# Side chains at the interface: a minibinder for a CN hydrolase domain-containing protein

A lone tryptophan sits in a loop of the target, a CN hydrolase domain-containing protein, between a short strand and a helix. The starting design, a 78-residue minibinder, meets this site with a strand and two helices of its own. The target sequence may be just one domain of the full protein.

Target sequence: MHQLTANHRPGGVTVTGWPEESQLMTPDDILLFARAVRQIAINQAQGAEGVLVYPEVGDGSQGEDQA

Starting design: SLTFTDEMLIEFDNKIGKVVDRLDAFIRRRAKKALLGLEGEGAEEDEAELKSIVVEATRLLADMAEKARKRQAAEAAQ

The predicted pose of the binder on its target:
């Protein structure tokens, strides 16, 4: 599964990792990508700032051991 | 990399949400059928729905990228 990196800033977001026009995506990749893009849009609307990786770990995940 | 303004994300938010909601609803229906032992019920319709969701997601994601590229190209040309 491919990850997107989003740099959230006031006024917009810069996304790295978006497939180039020539790249093929499987149906499963497309659906996961759509979820990731929705997550980016939601977080931007909520005022997120900084670099975040998408898709986020699942809702019930406890990512407390972060280095 | 692609840059999306807040205005662009607002334009796409409704469409993205609908696609993801359709996918979530589809997954819940499939899981319910599996729990009830009804996996074969409406299998052709389920296959068609999934393909439709994939097509819509593909078109939307391509449209988002195209608009971002056009904006970036227009800015570079000014």
């Amino acid at each position: 599964m491919h990850q997107l990196t989003a740099n959230h800033r006031p006024g917009g977001v810069t996304v790295t990792g978006w497939p180039e026009e020539s790249q093929l995506m499987t149906p499963d990749d497309i659906l996961l990508f759509a979820r990731a893009v929705r997550q980016i849009a939601i977080n931007q609307a909520q005022g997120a700032e900084g670099v975040l990786v998408y898709p986020e770990v699942g809702d019930g995940s406890q990512g407390e051991d972060q280095a | 990399s692609l840059t999306f303004t807040d205005e662009m994300l607002i334009e796409f938010d409704n469409k993205i949400g609908k696609v993801v909601d359709r996918l979530d609803a589809f997954i819940r229906r499939r899981a319910k059928k599996a729990l009830l032992g009804l996996e074969g019920e409406g299998a052709e319709e389920d296959e068609a729905e999934l393909k439709s969701i994939v097509v819509e997601a593909t078109r939307l994601l391509a449209d988002m990228a195209e608009k971002a590229r056009k904006r970036q190209a227009a800015e570079a040309a000014q």

Every structure and binding outcome here is computed, and none is measured. Each variant makes one change to the binder and is compared with the running best, which at first is the starting design.

## Methionine in place of Phe4

What happens when the binder's strand carries methionine in place of Phe4?

Prediction: The variant is superior by the score and becomes the running best. Both residues make a backbone hydrogen bond with target Val13 and touch Trp18, but methionine rests against Val13 where the ring lay against Val15. The pose shifts: binder Leu9 gains target Ile40 and binder Phe12 gains Trp18 and Val37, while contacts farther along the first helix with target Arg35 and Arg38 are lost. A flexible side chain may let the binder settle differently.

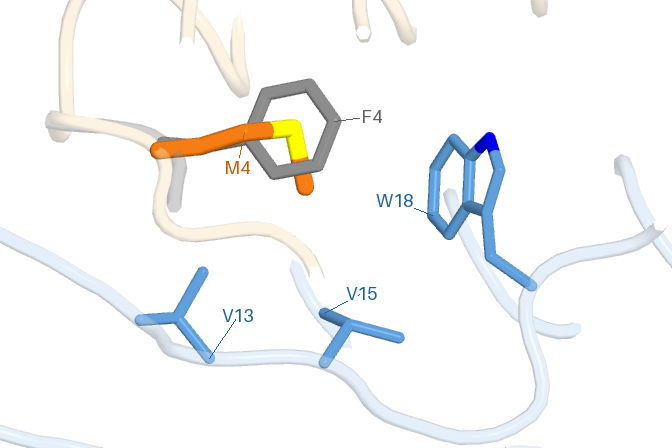
Methionine (orange) in place of binder Phe4 (gray), with target Val13, Val15 and Trp18 in blue. Each close-up shows one of several predicted models, with close polar atoms joined by dashes; some don't hold up in repeat predictions, and the text doesn't count them.

## Arginine in place of Phe12

How does the first helix fare with arginine in place of Phe12?

Prediction: Predicted affinity decreases sharply, so phenylalanine stays. Its ring lies against target Trp18, Phe33 and Val37, whereas the arginine variant cannot be placed reliably on the target. The likely reason is the cost of burying a charge among three hydrophobic side chains.

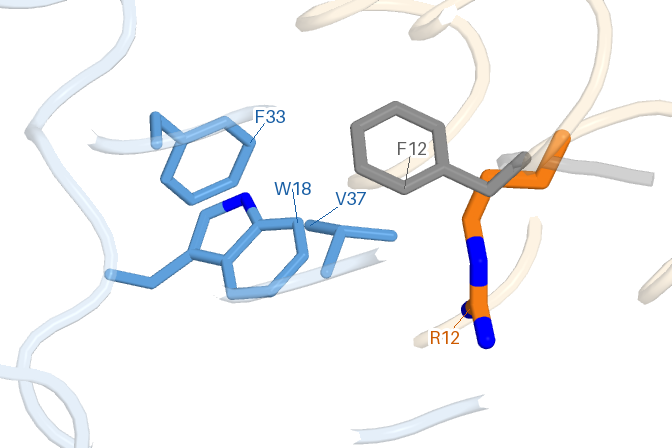
Arginine in place of binder Phe12, overlaid on the earlier pose, with target Trp18, Phe33 and Val37.

## Glutamine in place of Met4

What does glutamine in place of Met4 do in the strand?

Prediction: This change is expected to hurt badly, and methionine is kept. Met4 nestles against target Val13 and Trp18; with glutamine, no dependable bound arrangement emerges. The two side chains are similar in length, which suggests that the polar amide is the problem.

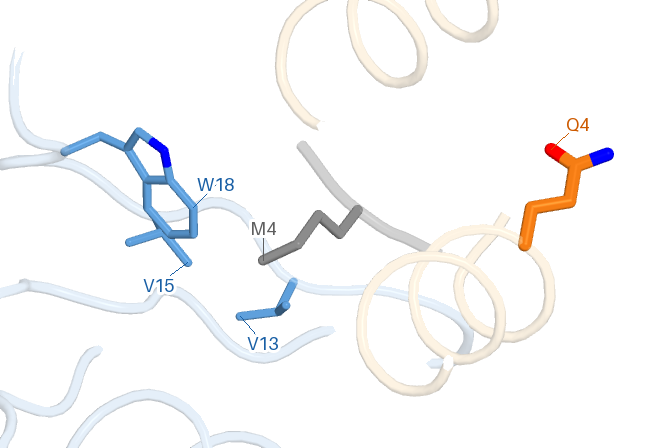
Glutamine in place of binder Met4, overlaid on the earlier pose, with target Val13, Val15 and Trp18.

## Glycine in place of Ala62

Does glycine in place of Ala62 make a difference in the second helix?

Prediction: The variant is about level by the score, and the running best stands. Alanine's methyl group meets target Glu21, which glycine only grazes. That small contact appears to contribute little.

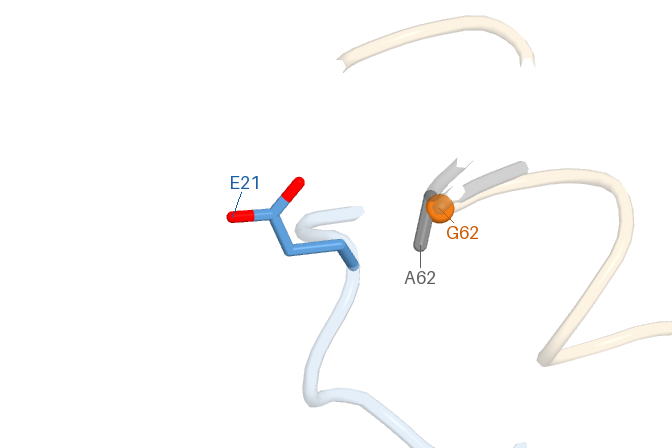
Glycine in place of binder Ala62, with target Glu21.

## Isoleucine in place of Leu9

What follows from isoleucine in place of Leu9 in the first helix?

Prediction: Predicted affinity holds roughly steady, so leucine remains. Leucine reaches target Val13, Ile40, Ala41 and Gln44, spanning the target's strand and helix. Isoleucine, which branches closer to the backbone, retains Ile40 and Ala41, and that hydrophobic contact seems to suffice.

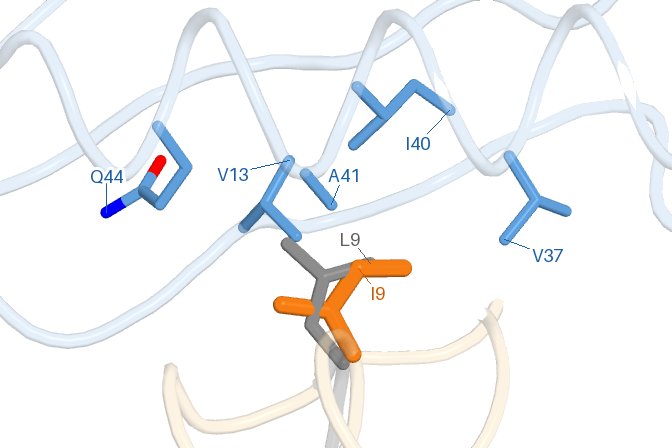
Isoleucine in place of binder Leu9, with target Val13, Val37, Ile40, Ala41 and Gln44.

## Isoleucine in place of Val20

Farther along that helix, what is the effect of isoleucine in place of Val20?

Prediction: The change is predicted to diminish binding and is dropped. Valine touches target Leu31, while isoleucine also reaches Ile30 and Ala34. Elsewhere, binder Met4 gains target Val15 and binder Val54 gains Ile30. These added contacts do not explain the decline, though they show that touching more of the target need not help.

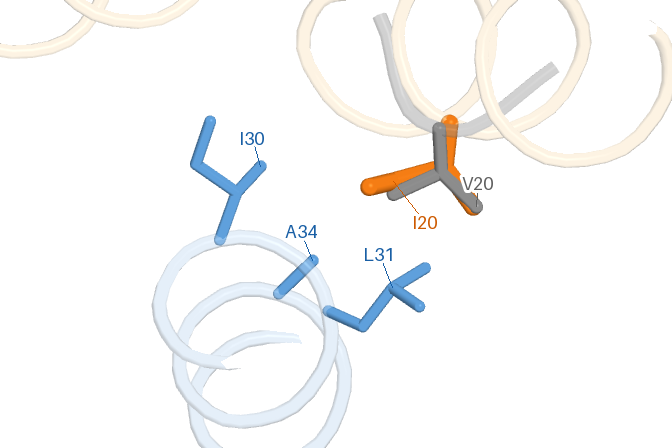
Isoleucine in place of binder Val20, with target Ile30, Leu31 and Ala34.

## Isoleucine in place of Leu2

How does the strand respond to isoleucine in place of Leu2?

Prediction: Binding is expected to stay much the same, and leucine is retained. Either residue forms the backbone hydrogen bond with target Val15 and leans on Trp18, so the position of the branch appears unimportant here.

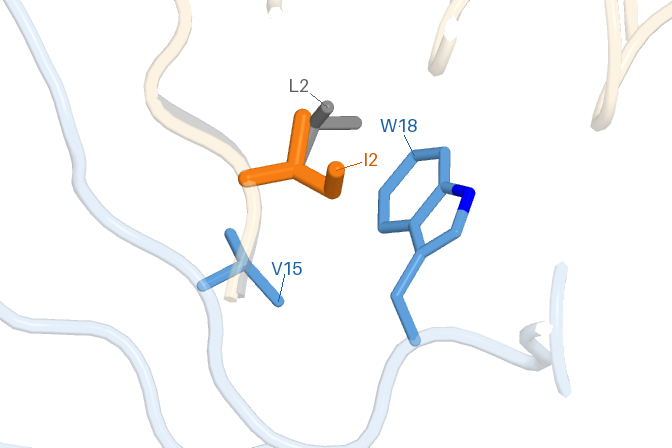
Isoleucine in place of binder Leu2, with target Val15 and Trp18.

## Valine in place of Met4

What about valine in place of Met4, also in the strand?

Prediction: By the score the two are comparable, so Met4 stays. Valine keeps the backbone hydrogen bond with target Val13 but gives up methionine's packing against Val13 and Trp18. Binder Ile16 gains target Phe33 and Val37, while binder Ser1 loses Thr16 and binder Phe12 loses Val37. The gains may offset the losses, and valine is both nonpolar and well suited to strands.

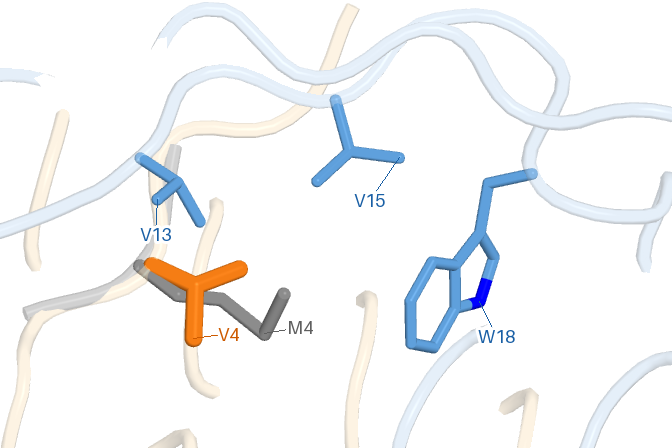
Valine in place of binder Met4, with target Val13, Val15 and Trp18.

## Glutamine in place of Phe12

What comes of glutamine in place of Phe12 in the first helix?

Prediction: The variant is far inferior by the score and is set aside. Phenylalanine fits against target Trp18, Phe33 and Val37, but glutamine yields no trustworthy model of the complex. Since neutral glutamine and charged arginine both fare so poorly, losing the hydrophobic ring is probably the shared cause.

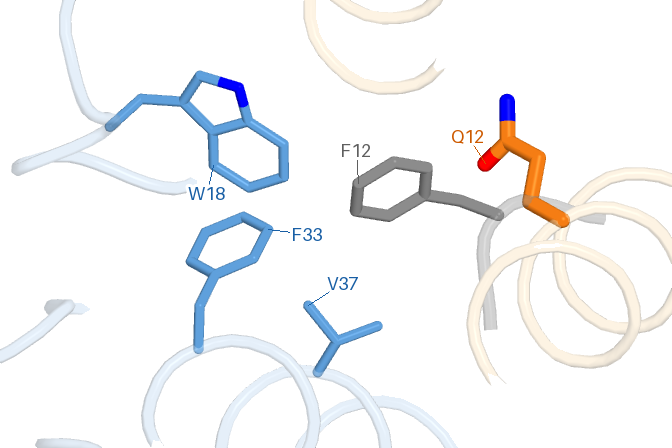
Glutamine in place of binder Phe12, overlaid on the earlier pose, with target Trp18, Phe33 and Val37.

## Phenylalanine in place of Leu23

How does phenylalanine in place of Leu23 affect the first helix?

Prediction: It is expected to hurt, and leucine is kept. Leucine sits against target Pro27, Ile30 and Leu31, of which the ring retains only Leu31. The pose shifts, bringing new contacts with target Val15, Pro27 and Ala34, but binder Ser1, Leu9 and Phe12 lose target Thr16, Ile40 and Trp18, respectively. The bulkier ring may fit poorly and displace the rest of the interface.

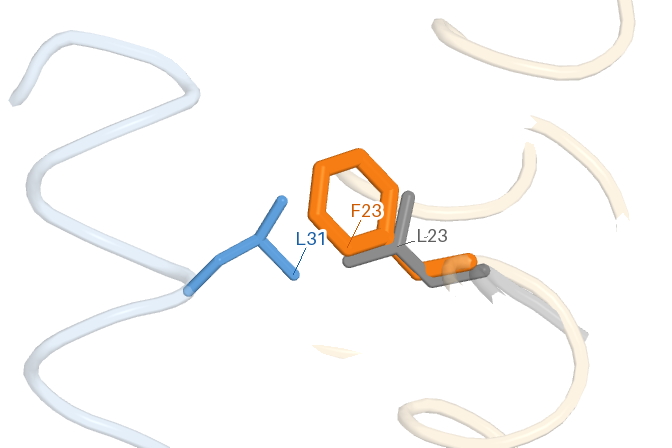
Phenylalanine in place of binder Leu23, with the old binder overlaid on the new pose and target Leu31 drawn.

## Glutamate in place of Val55

Does glutamate in place of Val55 matter in the second helix?

Prediction: Predicted affinity is essentially unchanged, and valine remains. Neither side chain has a lasting contact with the target, although binder Ser1 loses its touch on target Thr16. The charge is probably tolerated because it lies outside the interface.

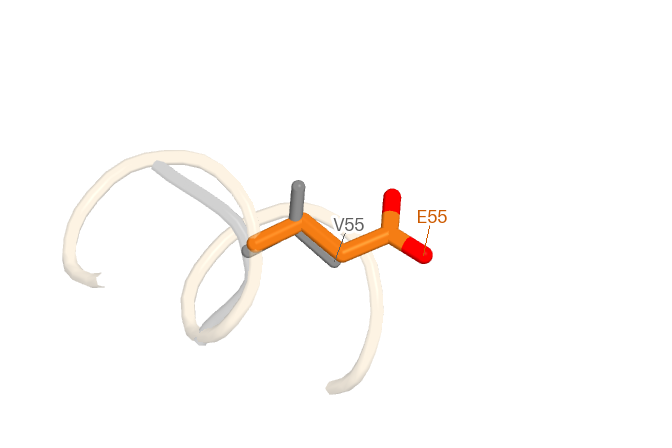
Glutamate in place of binder Val55, with no target residue near enough to draw.

## Leucine in place of Asp6

Near the start of the first helix, what does leucine in place of Asp6 do?

Prediction: The change is predicted to boost binding, and it joins Met4 in the running best. Aspartate hydrogen-bonds with the backbone of target Gly11 and Gly12 and with Gln44. Leucine instead lies along the target helix, against Ala41, Gln44 and Ala45. Elsewhere, binder Leu61 gains a backbone hydrogen bond to target Trp18, binder Met4 trades Val13 packing for Val15, and binder Leu9 and Asp13 lose Gln44 and Ala41, respectively. Covering the two alanines may be worth more than polar bonds that compete with water.

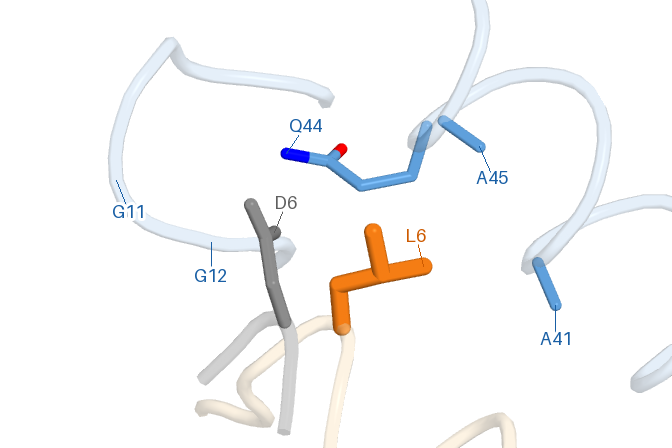
Leucine in place of binder Asp6, with target Gly11, Gly12, Ala41, Gln44 and Ala45.

## Proline in place of Leu61

What happens with proline in place of Leu61 in the second helix?

Prediction: The variant roughly ties with the running best by the score and is not adopted. The backbone hydrogen bond and packing with target Trp18 persist, while contact with Met25 gives way to Pro19 and Phe33. Binder Leu9, Phe12 and Thr58 gain target Gln44, Phe33 and Leu24, respectively. Proline tends to strain a helix, which could cancel these gains.

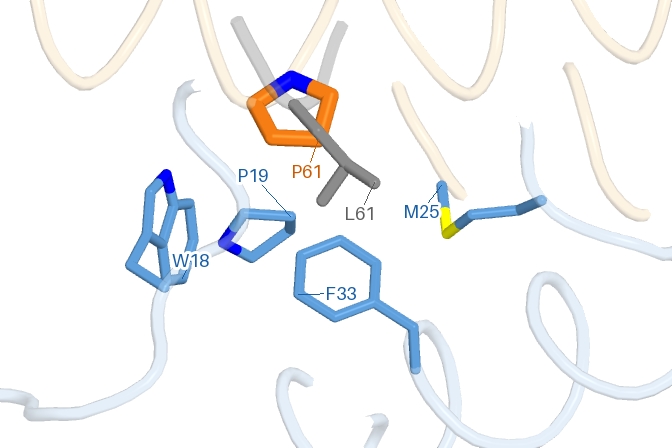
Proline in place of binder Leu61, with target Trp18, Pro19, Met25 and Phe33.

## Alanine in place of Leu61

At the same position, how does alanine in place of Leu61 compare?

Prediction: Predicted affinity increases, and Ala61 is carried forward with Met4 and Leu6. Alanine keeps the backbone hydrogen bond to target Trp18 and exchanges leucine's packing against Trp18 and Met25 for Pro19 and Phe33. Binder Phe12 gains target Phe33, while binder Met4 loses Val15. Proline also reaches Pro19 and Phe33, so alanine's advantage may lie in doing so while favoring a helix.

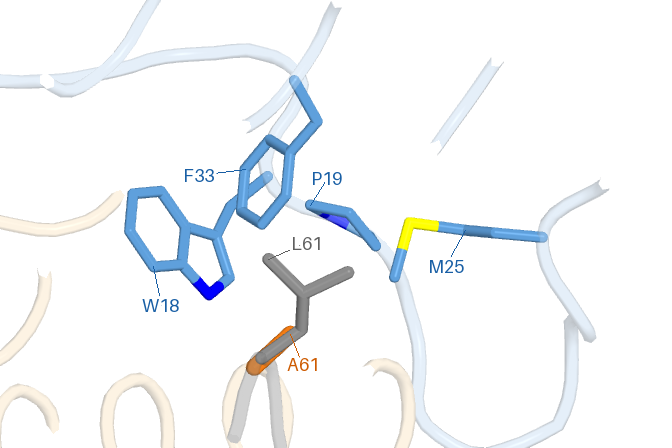
Alanine in place of binder Leu61, with target Trp18, Pro19, Met25 and Phe33.

## Valine in place of Ile53

What is the effect of valine in place of Ile53 in the second helix?

Prediction: It is expected neither to help nor to hurt, so isoleucine stays. Both residues merely brush target Ile30, and trimming one carbon seems to remove little from the interface.

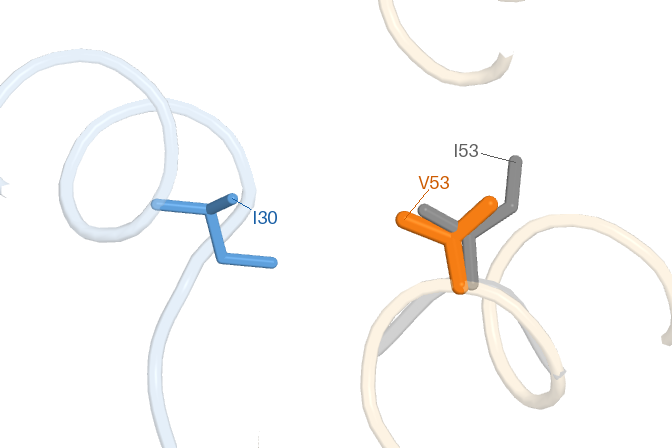
Valine in place of binder Ile53, with target Ile30.

## Lysine in place of Leu9

How does the first helix respond to lysine in place of Leu9?

Prediction: Lysine is predicted to diminish binding greatly and is rejected. Leucine is tucked among target Val13, Ile40, Ala41 and Gln44, whereas the lysine variant's placement is uncertain. Given that isoleucine is tolerated here, the likely trouble is a charge in a mostly nonpolar pocket.

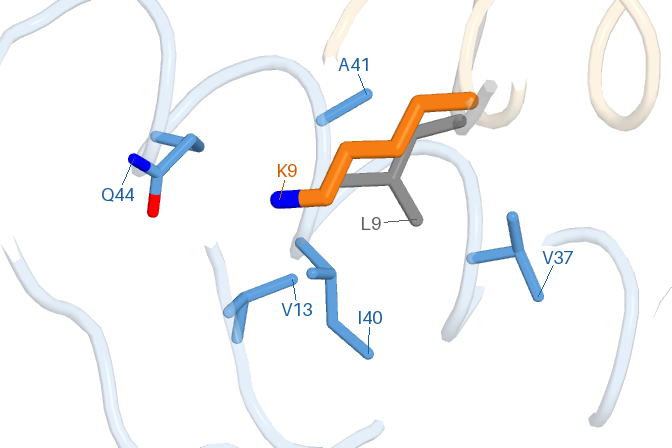
Lysine in place of binder Leu9, overlaid on the earlier pose, with target Val13, Val37, Ile40, Ala41 and Gln44.

## Threonine in place of Asp13

One helical turn along, what follows from threonine in place of Asp13?

Prediction: Predicted affinity hardly moves, and aspartate is retained. Aspartate touches target Arg38 and forms a salt bridge with it. Threonine loses the bridge, keeps the touch and adds target Val37. Either the charge pair is worth little or the new packing makes up for it.

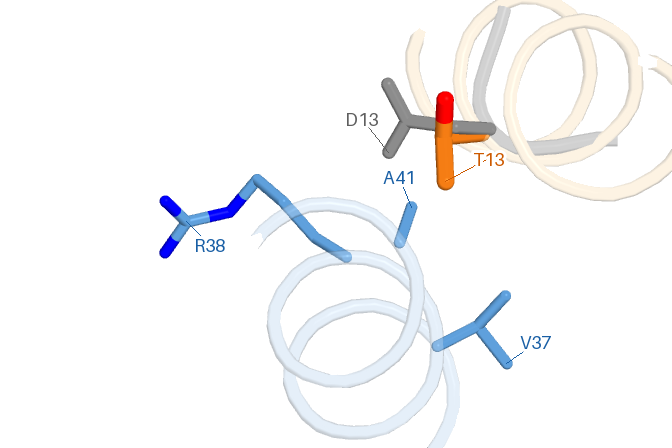
Threonine in place of binder Asp13, with target Val37, Arg38 and Ala41.

## Glutamine in place of Leu2

What does glutamine in place of Leu2 mean for the strand?

Prediction: The variant is about equal by the score, leaving the running best as it is. Glutamine loses leucine's contact with target Trp18 but preserves the backbone hydrogen bond with Val15. This position appears to act mainly through its backbone.

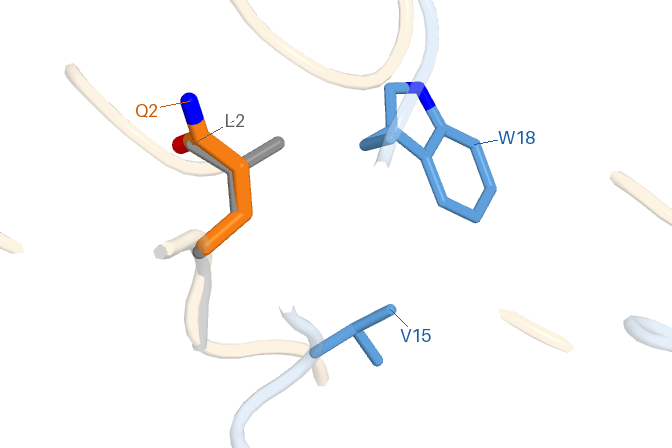
Glutamine in place of binder Leu2, with target Val15 and Trp18.

## The resulting design

The best design overall has methionine in place of Phe4, leucine in place of Asp6 and alanine in place of Leu61. It is far superior to the start by the score, and its interface is modelled with confidence.

Final design: SLTMTLEMLIEFDNKIGKVVDRLDAFIRRRAKKALLGLEGEGAEEDEAELKSIVVEATRLAADMAEKARKRQAAEAAQ

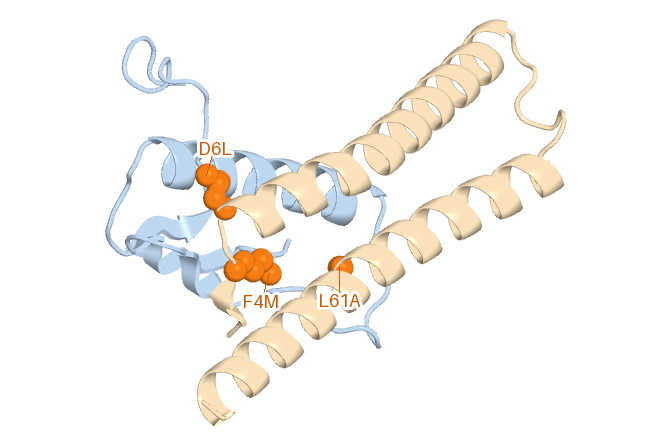
The whole final complex, with the target in pale blue, the binder in pale orange and the side chains that differ from the start as orange spheres.

## What does this target want from a binder?

The predictions favor a hydrophobic core built on binder positions 4, 9 and 12. Position 12 suits phenylalanine, set against target Trp18, Phe33 and Val37. Position 9 takes leucine or isoleucine against target Ile40 and Ala41. At position 4, methionine is preferred to phenylalanine, and valine does about as well. Beside this core, the binder's strand pairs through its backbone with target Val13 and Val15.

They also favor leucine at binder position 6, covering target Ala41, Gln44 and Ala45, and a small, helix-forming alanine at position 61, next to target Pro19 and Phe33. Binder positions 2, 13, 53, 55 and 62 tolerate the changes tried.

Above all, the predictions argue against polar or charged side chains at binder positions 4, 9 and 12. Less strongly, they discourage added bulk at positions 20 and 23, where valine and leucine are the preferred partners for the target helix around Leu31.